The target was a bacterial transcriptional coactivator p15 (PC4) C-terminal domain-containing protein.

Target sequence: MAESQEFKPLAMVGTLSTSDTSELRFYVDEYRGYPYASIRTFVSRENYSGPTKAGITMNPEVLTKVIETLEQLPPEPQASEDQELARIPRKTGLELVVRITLYRDSTGVDMREWVDDGTYKGWSKRGVRIPYGDLKKSLEYLAEMLALLREKSKSARAGTAPQAKPAASPEKKPRGRKASGEAPSEKAG

Starting nanobody (VHH) binder, numbered sequentially along the chain: EVQLVESGGGVVQPGRSLRLSCAASGFLIFLYSMHWVRQAPGKGLEWIGNIFPKGETKYNPSLKSLVTISRDDSTNTLYLQMNSLRAEDTAIYYCAKAREPAGLSPDMADLDYWGKGTLVTVSS

Predicted structure:
């Protein structure tokens, strides 16, 4: 169990074991009223249980791009060398870079911050690596986090503080506009 | 490129069952709310139901006892099982994909890709 007094996210979505004493946690939390998604390595060792610096945070736009990038990957790994999949701008001087990496004969997805802030240019320790075999599970967790972020962002946008209002469940409303037997989607922005 | 290809339509006798398939490519169906919608001759679109990323299904109440939506993530295929077919179930059946991963409201205006449909004719 993570250090319980310090780790109280808005929602804990899921975990992936990385060793007997470590795991990746997928969760939604908030900072200054802004909800965000996080993937972070947590450890459970005799003198310390809790988060590490190895993790990334994502707003809804970044998380959407991560999901869209990863869903294009084949179910079986095909890369024979490291391969950059995307660079997602976070803010000035900071990008989240998504890569396929080969490490000790295993293929994984690395998501790691790249810094270029005028003083330092290079990889950050803020990153995680997911074994390719856990890709489907990770996508399920990522999608759940995105749904939670969208729900909580609506609450934050309605006021300066999040509203504790139970949202009505999304009900399908099968009152379509008639379409002339054609199924082009309408892209209402 | 996103594509949705429905199949399994045809002429069936009243009272029989039919299973429609929707093969998806260019995206992973388990990340999106996936829908079945039909259009009978001379009528507007009628929502049949959907399956959410976590696997929960919802149905048009008027069809709930007659249909079952499922999917196979390993083949990226959506299914519609229809039972006890009647003449009024004659329609073009479409599968459709919600625009955003992790699906918001399943409003039909939020469906950005549709298949070309498969015709089901229930006739003796």
């Amino acid at each position: 169990m993570a250090e319980s007094q310090e780790f109280k996210p808005l929602a804990m979505v899921g975990t992936l074991s990385t060793s007997d004493t470590s795991e990746l946690r997928f969760y939604v939390d908030e900072y200054r009223g802004y909800p965000y998604a996080s993937i972070r390595t947590f450890v459970s060792r005799e003198n310390y249980s809790g988060p590490t610096k190895a993790g990334i945070t994502m707003n809804p736009e970044v998380l959407t791009k991560v999901i869209e990038t990863l869903e294009q990957l084949p179910p079986e790994p095909q890369a024979s060398e490291d391969q950059e999949l995307a660079r997602i701008p976070r803010k000035t001087g900071l990008e989240l870079v998504v890569r396929i990496t080969l490490y000790r004969d295993s293929t994984g997805v690395d998501m790691r911050e790249w810094v270029d802030d005028g003083t330092y240019k290079g990889w950050s320790k803020r990153g995680v690596r997911i074994p390719y075999g856990d890709l489907k599970k990770s996508l399920e967790y990522l999608a759940e986090m995105l749904a939670l972020l969208r729900e909580k962002s609506k609450s934050a946008r309605a006021g300066t503080a999040p509203q504790a209002k139970p949202a009505a469940s999304p009900e399908k409303k099968p009152r379509g506009r008639k379409a002339s037997g054609e199924a082009p989607s309408e892209k209402a922005g | 490129e996103v594509q949705l290809v429905e199949s399994g339509g045809g002429v069936v006798q009243p009272g029989r069952s039919l299973r429609l398939s929707c093969a998806a490519s260019g995206f992973l169906i388990f990340l999106y709310s996936m829908h079945w919608v039909r259009q009978a001759p001379g009528k507007g679109l009628e929502w049949i139901g959907n399956i959410f990323p976590k696997g929960e299904t919802k149905y048009n109440p008027s069809l709930k006892s007659l249909v079952t939506i499922s999917r196979d993530d390993s083949t990226n295929t959506l299914y519609l099982q229809m039972n006890s077919l009647r003449a009024e179930d004659t329609a073009i059946y479409y599968c459709a994909k919600a625009r955003e991963p992790a699906g918001l409201s399943p409003d039909m205006a939020d469906l950005d890709y549709w298949g070309k449909g498969t015709l089901v004719t229930v006739s003796s």

All structures and binding outcomes described here were computed rather than measured.

## Design 1: L31Y+L104E

The starting nanobody served as the first template. Its L31 (CDR1) lay against target I67, E71 and L139, and its L104 (CDR3) against target R150. With L31Y+L104E, predicted binding deteriorated sharply. No reliable pose emerged. Tyrosine may have been too bulky for the leucine site, but the two mutations could not be judged separately.

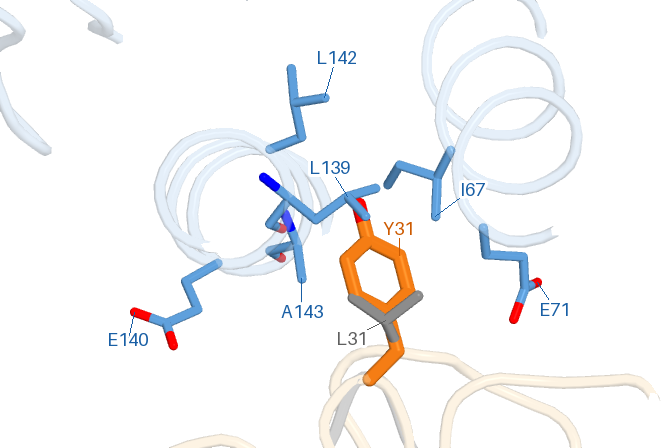
L31Y laid onto the template pose near target I67, E71 and L139, with the old side chain gray, the new one orange and target residues blue. The close-ups each come from a single predicted structure, whose polar contacts are dashed; a bond that most other predictions lack is treated as absent in the text.

## Design 2: E100M+L111I

In CDR3, E100 rested against target R150 and formed a salt bridge with it, while L111 had no stable target contact. The E100M+L111I variant looked like neither a better nor a worse binder in the model, and was not kept. The pose shifted, M100 only grazed target T64 and R150, and I111 stayed uninvolved. The salt bridge therefore seemed dispensable.

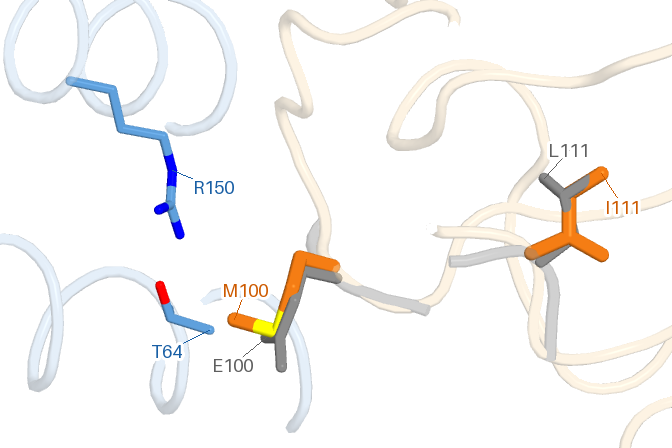
E100M+L111I with target T64 and R150, the template laid onto the new pose.

## Design 3: L31Y+A102Y

Binder L31 contacted target I67, E71 and L139, and A102 (CDR3) sat against the helical target residues A143, L146 and A147. The model suggested that L31Y+A102Y left affinity far lower than before. The variant could not be placed with confidence. Either aromatic ring might have crowded a site that suited a smaller aliphatic side chain.

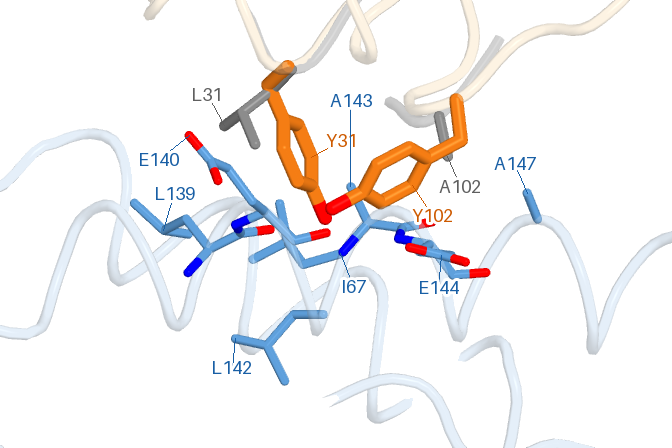
L31Y+A102Y laid onto the template pose, near target I67, L139, A143 and A147.

## Design 4: F27L+L31I

In CDR1, F27 brushed target E71, which L31 contacted along with I67 and L139. F27L+L31I was predicted to bind far more loosely than the template. No dependable pose was obtained. Isoleucine matches leucine in size but branches nearer the backbone, so shape may have mattered at position 31, although losing the F27 ring could also have unsettled the loop.

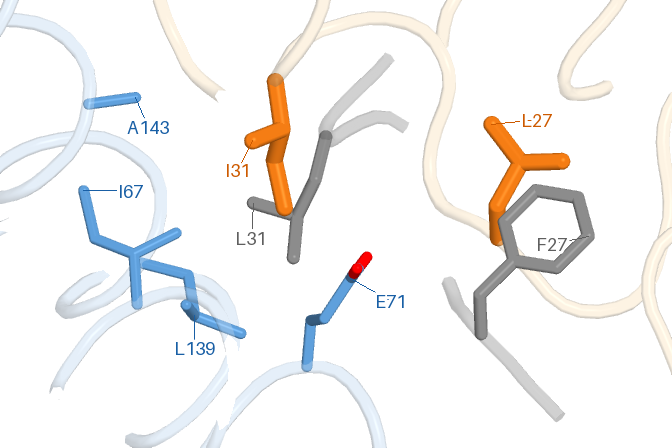
F27L+L31I beside target I67, E71, L139 and A143.

## Design 5: E100M

E100M alone replaced the binder's salt-bridge partner for target R150. In the model, it appeared to leave the nanobody no better or worse at binding, and the template stood. In a different pose, M100 lay against R150. Contact with the arginine's aliphatic stem may have made up for the lost charge pair.

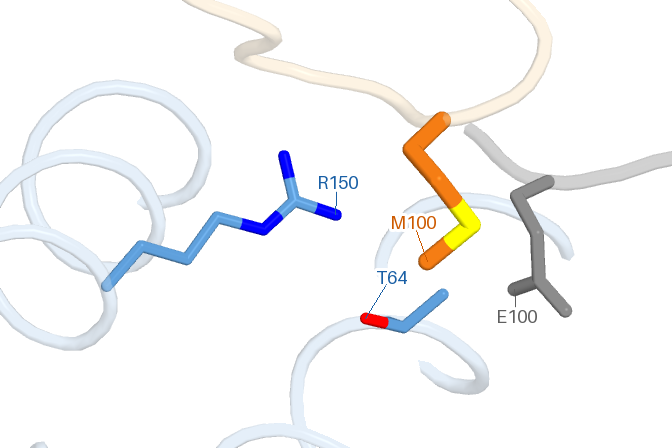
E100M beside target T64 and R150.

## Design 6: F30Y+G103S

F30 (CDR1) contacted target K136, L139 and E140, whereas G103 (CDR3) had no lasting partner. With F30Y+G103S, predicted binding improved, and this design became the template. In a shifted pose, Y30 kept K136 and E140 but not L139, S103 made no stable contact, and binder A102 lost target A147. These contacts did not explain the gain, and neither mutation could be credited alone.

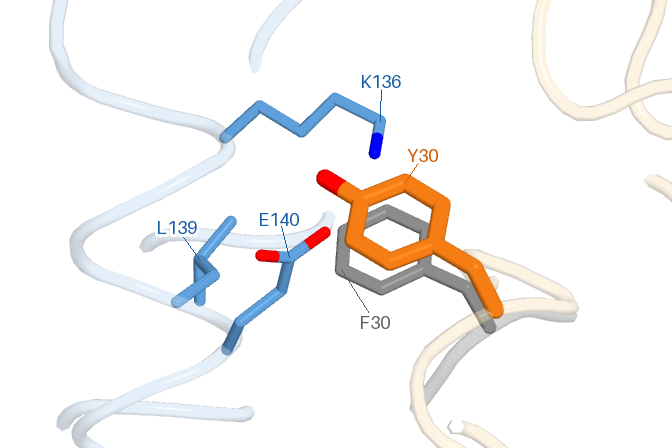
F30Y beside target K136, L139 and E140.

## Design 7: P101V

P101 (CDR3) lay against target L146 and made a backbone hydrogen bond to R150. The model suggested that P101V raised affinity, and the mutation was carried forward. The nanobody adopted a different pose, in which V101 retained only the hydrogen bond. Removing the proline ring may have let the loop settle more favorably, since no added contact accounted for the result.

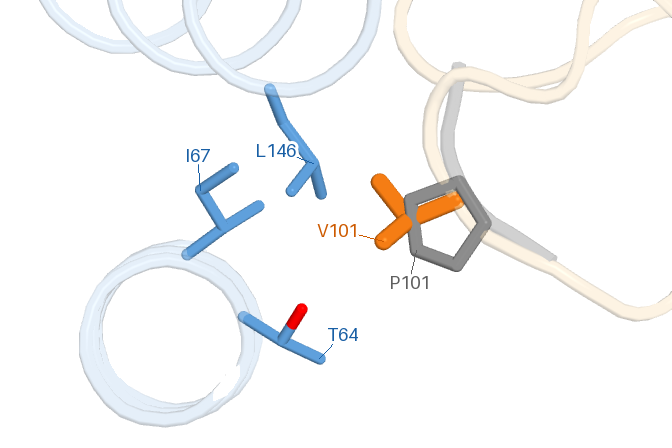
P101V near target T64, I67 and L146, the template laid onto the new pose.

## Design 8: P106T

P106 (CDR3) had no persistent contact with the target. P106T was predicted to bind on par with the template and was not adopted. The pose shifted, but T106 likewise found no steady partner, consistent with a position outside the interface.

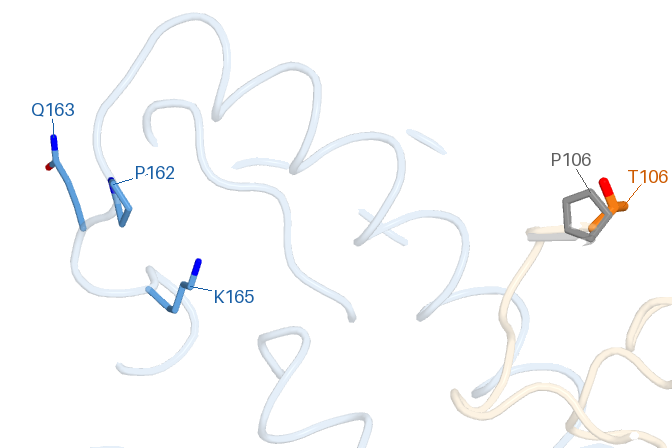
P106T with target P162, Q163 and K165.

## Design 9: Y30F+P53V

Binder Y30 touched target K136 and E140, and P53 (CDR2) had no stable contact. In the model, Y30F+P53V appeared to leave the nanobody better at binding, and it became the template. The restored F30 regained target L139, and V53 met A143.

As the pose shifted, binder L31, K54 and V101 gained contacts with target I67, A147 and L146, respectively. Salt bridges from binder K54 to target E144 and from binder D73 to target K136 were lost, as was an unfavorable approach of D73 to target E140. Broader nonpolar contact plausibly outweighed the lost charge pairs, though each mutation's share was unresolved.

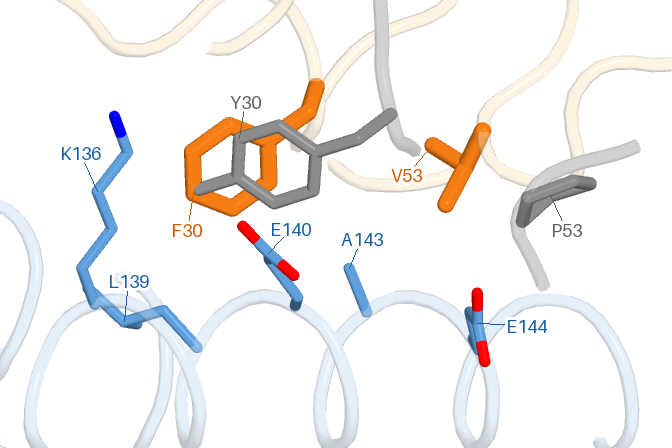
Y30F+P53V beside target K136, L139, E140, A143 and E144.

## Design 10: Y32R+K54R

Y32 (CDR1) lay against target E71 and hydrogen-bonded to it, while K54 (CDR2) touched target A147 and formed a salt bridge with E151. With Y32R+K54R, predicted binding remained about the same, so the template was retained. In a shifted pose, R32 formed a salt bridge with E71, and R54 lay along E144, A147 and L148, pairing with E144. The new interactions may simply have balanced those they replaced.

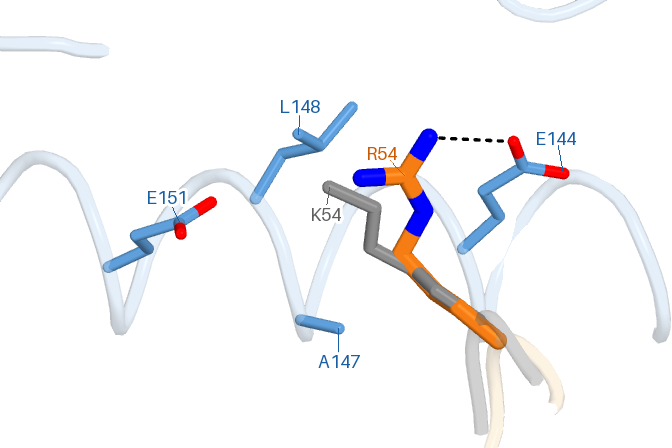
K54R beside target E144, A147, L148 and E151.

## Design 11: P106T

P106T was tried again on the current template, where P106 still lacked a steady target contact. The variant looked like a better binder in the model and became the template. The pose shifted, yet T106 made no stable contact, leaving the gain unexplained. The contrast with design 8 suggested an indirect effect that depended on the rest of the sequence.

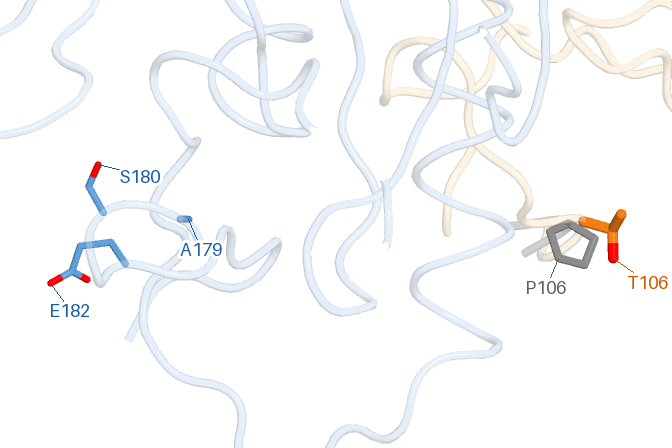
P106T with target A179, S180 and E182.

## Design 12: K54S

Binder K54 now ran along target E144, A147 and L148 and formed a salt bridge with E151. The model suggested that K54S left affinity lower than before. The pose shifted, and S54 held none of these contacts. Serine probably lacked the reach and positive charge that lysine and arginine both offered this acidic stretch of helix.

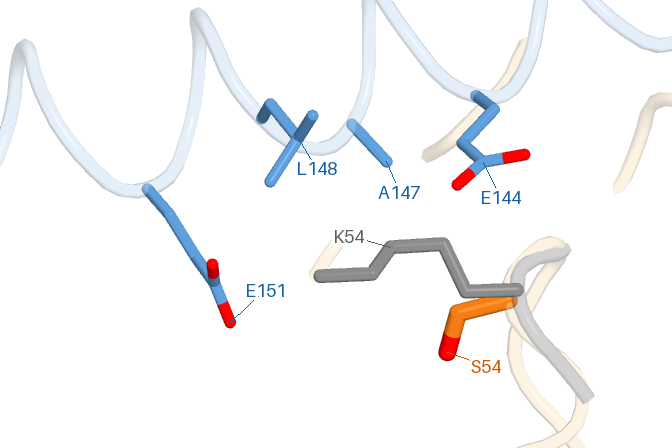
K54S beside target E144, A147, L148 and E151.

## Design 13: L31F

L31F changed only the binder leucine seated against target I67, E71 and L139. The variant was predicted to bind far more loosely than the template. It yielded no trustworthy pose. A change at position 31 was thus enough for a large loss, and together with the tyrosine and isoleucine designs this suggested a site closely fitted to leucine's shape.

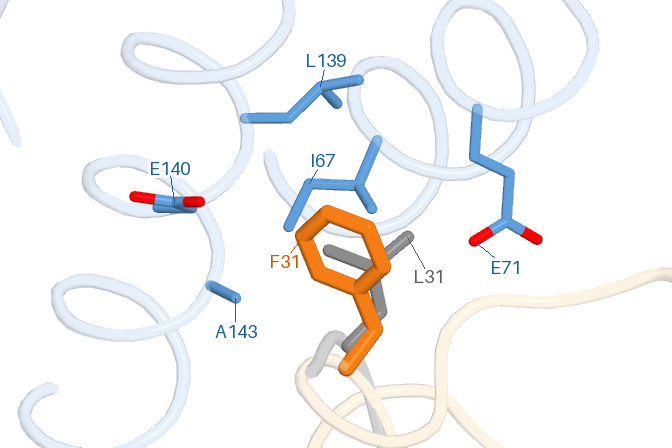
L31F beside target I67, E71, L139, E140 and A143.

## Design 14: F27K+Y32T

Binder F27 lightly touched target E71, while Y32 rested on that glutamate and hydrogen-bonded to it. In the model, F27K+Y32T appeared to leave the nanobody worse at binding. K27 formed a salt bridge with E71 in a shifted pose, but T32 had no stable contact and binder L28 no longer lay against E71. The new charge pair apparently did not offset these losses.

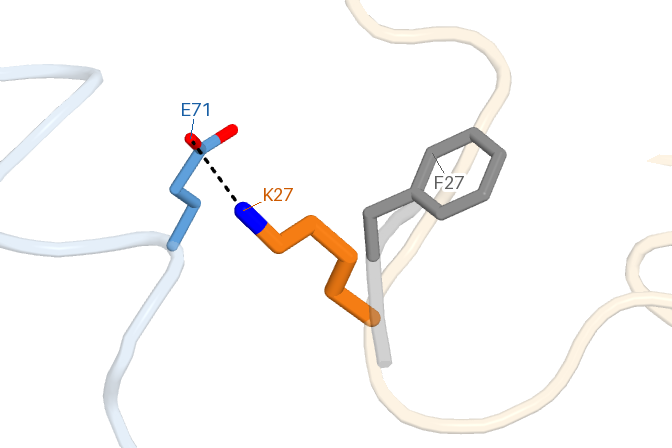
F27K beside target E71, the template laid onto the new pose.

## Design 15: Y32K

Y32K replaced the binder tyrosine that contacted and hydrogen-bonded to target E71. Relative to the template, predicted binding deteriorated. The pose shifted, and K32 made no lasting contact despite its complementary charge. Position 32 probably needed to engage E71 directly, as tyrosine and arginine did and threonine and lysine did not.

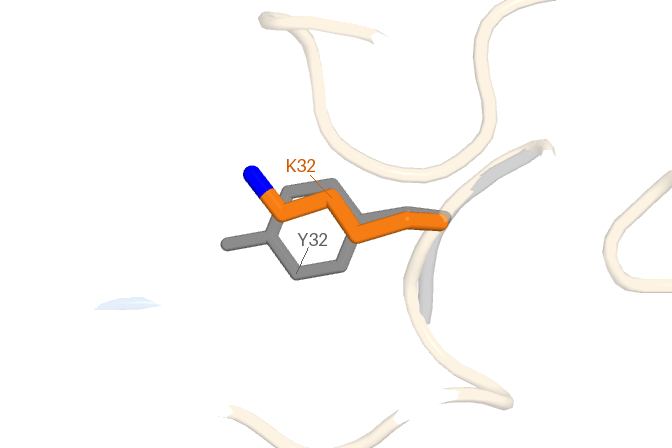
Y32K with the template laid onto the new pose and no target residue close enough to be drawn.

## Final design and target preferences

Design 11 was the best overall, carrying P53V+P101V+G103S+P106T. It was predicted to bind far better than the starting nanobody, with a confidently modelled interface.

Final sequence: EVQLVESGGGVVQPGRSLRLSCAASGFLIFLYSMHWVRQAPGKGLEWIGNIFVKGETKYNPSLKSLVTISRDDSTNTLYLQMNSLRAEDTAIYYCAKAREVASLSTDMADLDYWGKGTLVTVSS

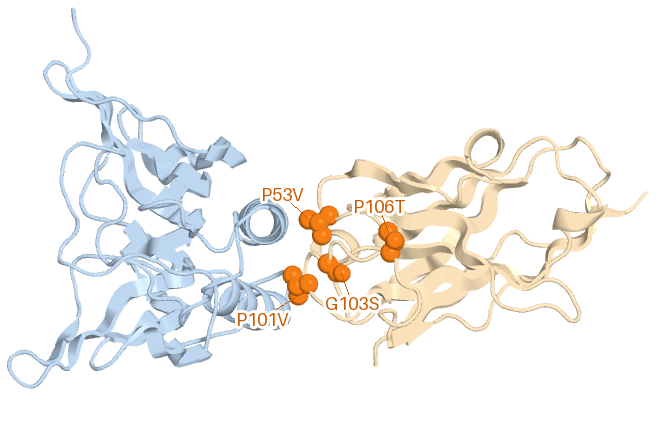
The final complex, with the target pale blue, the binder pale orange and side chains that differ from the start as orange spheres.

The predictions favored close-fitting nonpolar side chains against the target's helices, flanked by polar contacts. In CDR1, this meant leucine at 31 against target I67, E71 and L139, an aromatic ring at 30 against K136, L139 and E140, and hydrogen bonds to E71 from Y32 and the L28 backbone. In CDR2, they supported valine at 53 against target A143, though it was never tested alone, and a long, positive side chain at 54 reaching target E144 or E151.

In CDR3, valine was preferred to proline at 101. Binder V101, A102 and L104 together covered target I67, L146, A147, R150 and E151, with backbone hydrogen bonds from 101 and 102 to R150. The salt bridge from position 100 appeared optional, and S103 and T106 had no evident contact role.

The predictions argued most strongly against replacing L31, and also against shortening K54 to serine or losing the contact between position 32 and target E71. Tyrosine at 102, glutamate at 104 and replacements of F27 remained suspect, having appeared only in unfavorable pairs.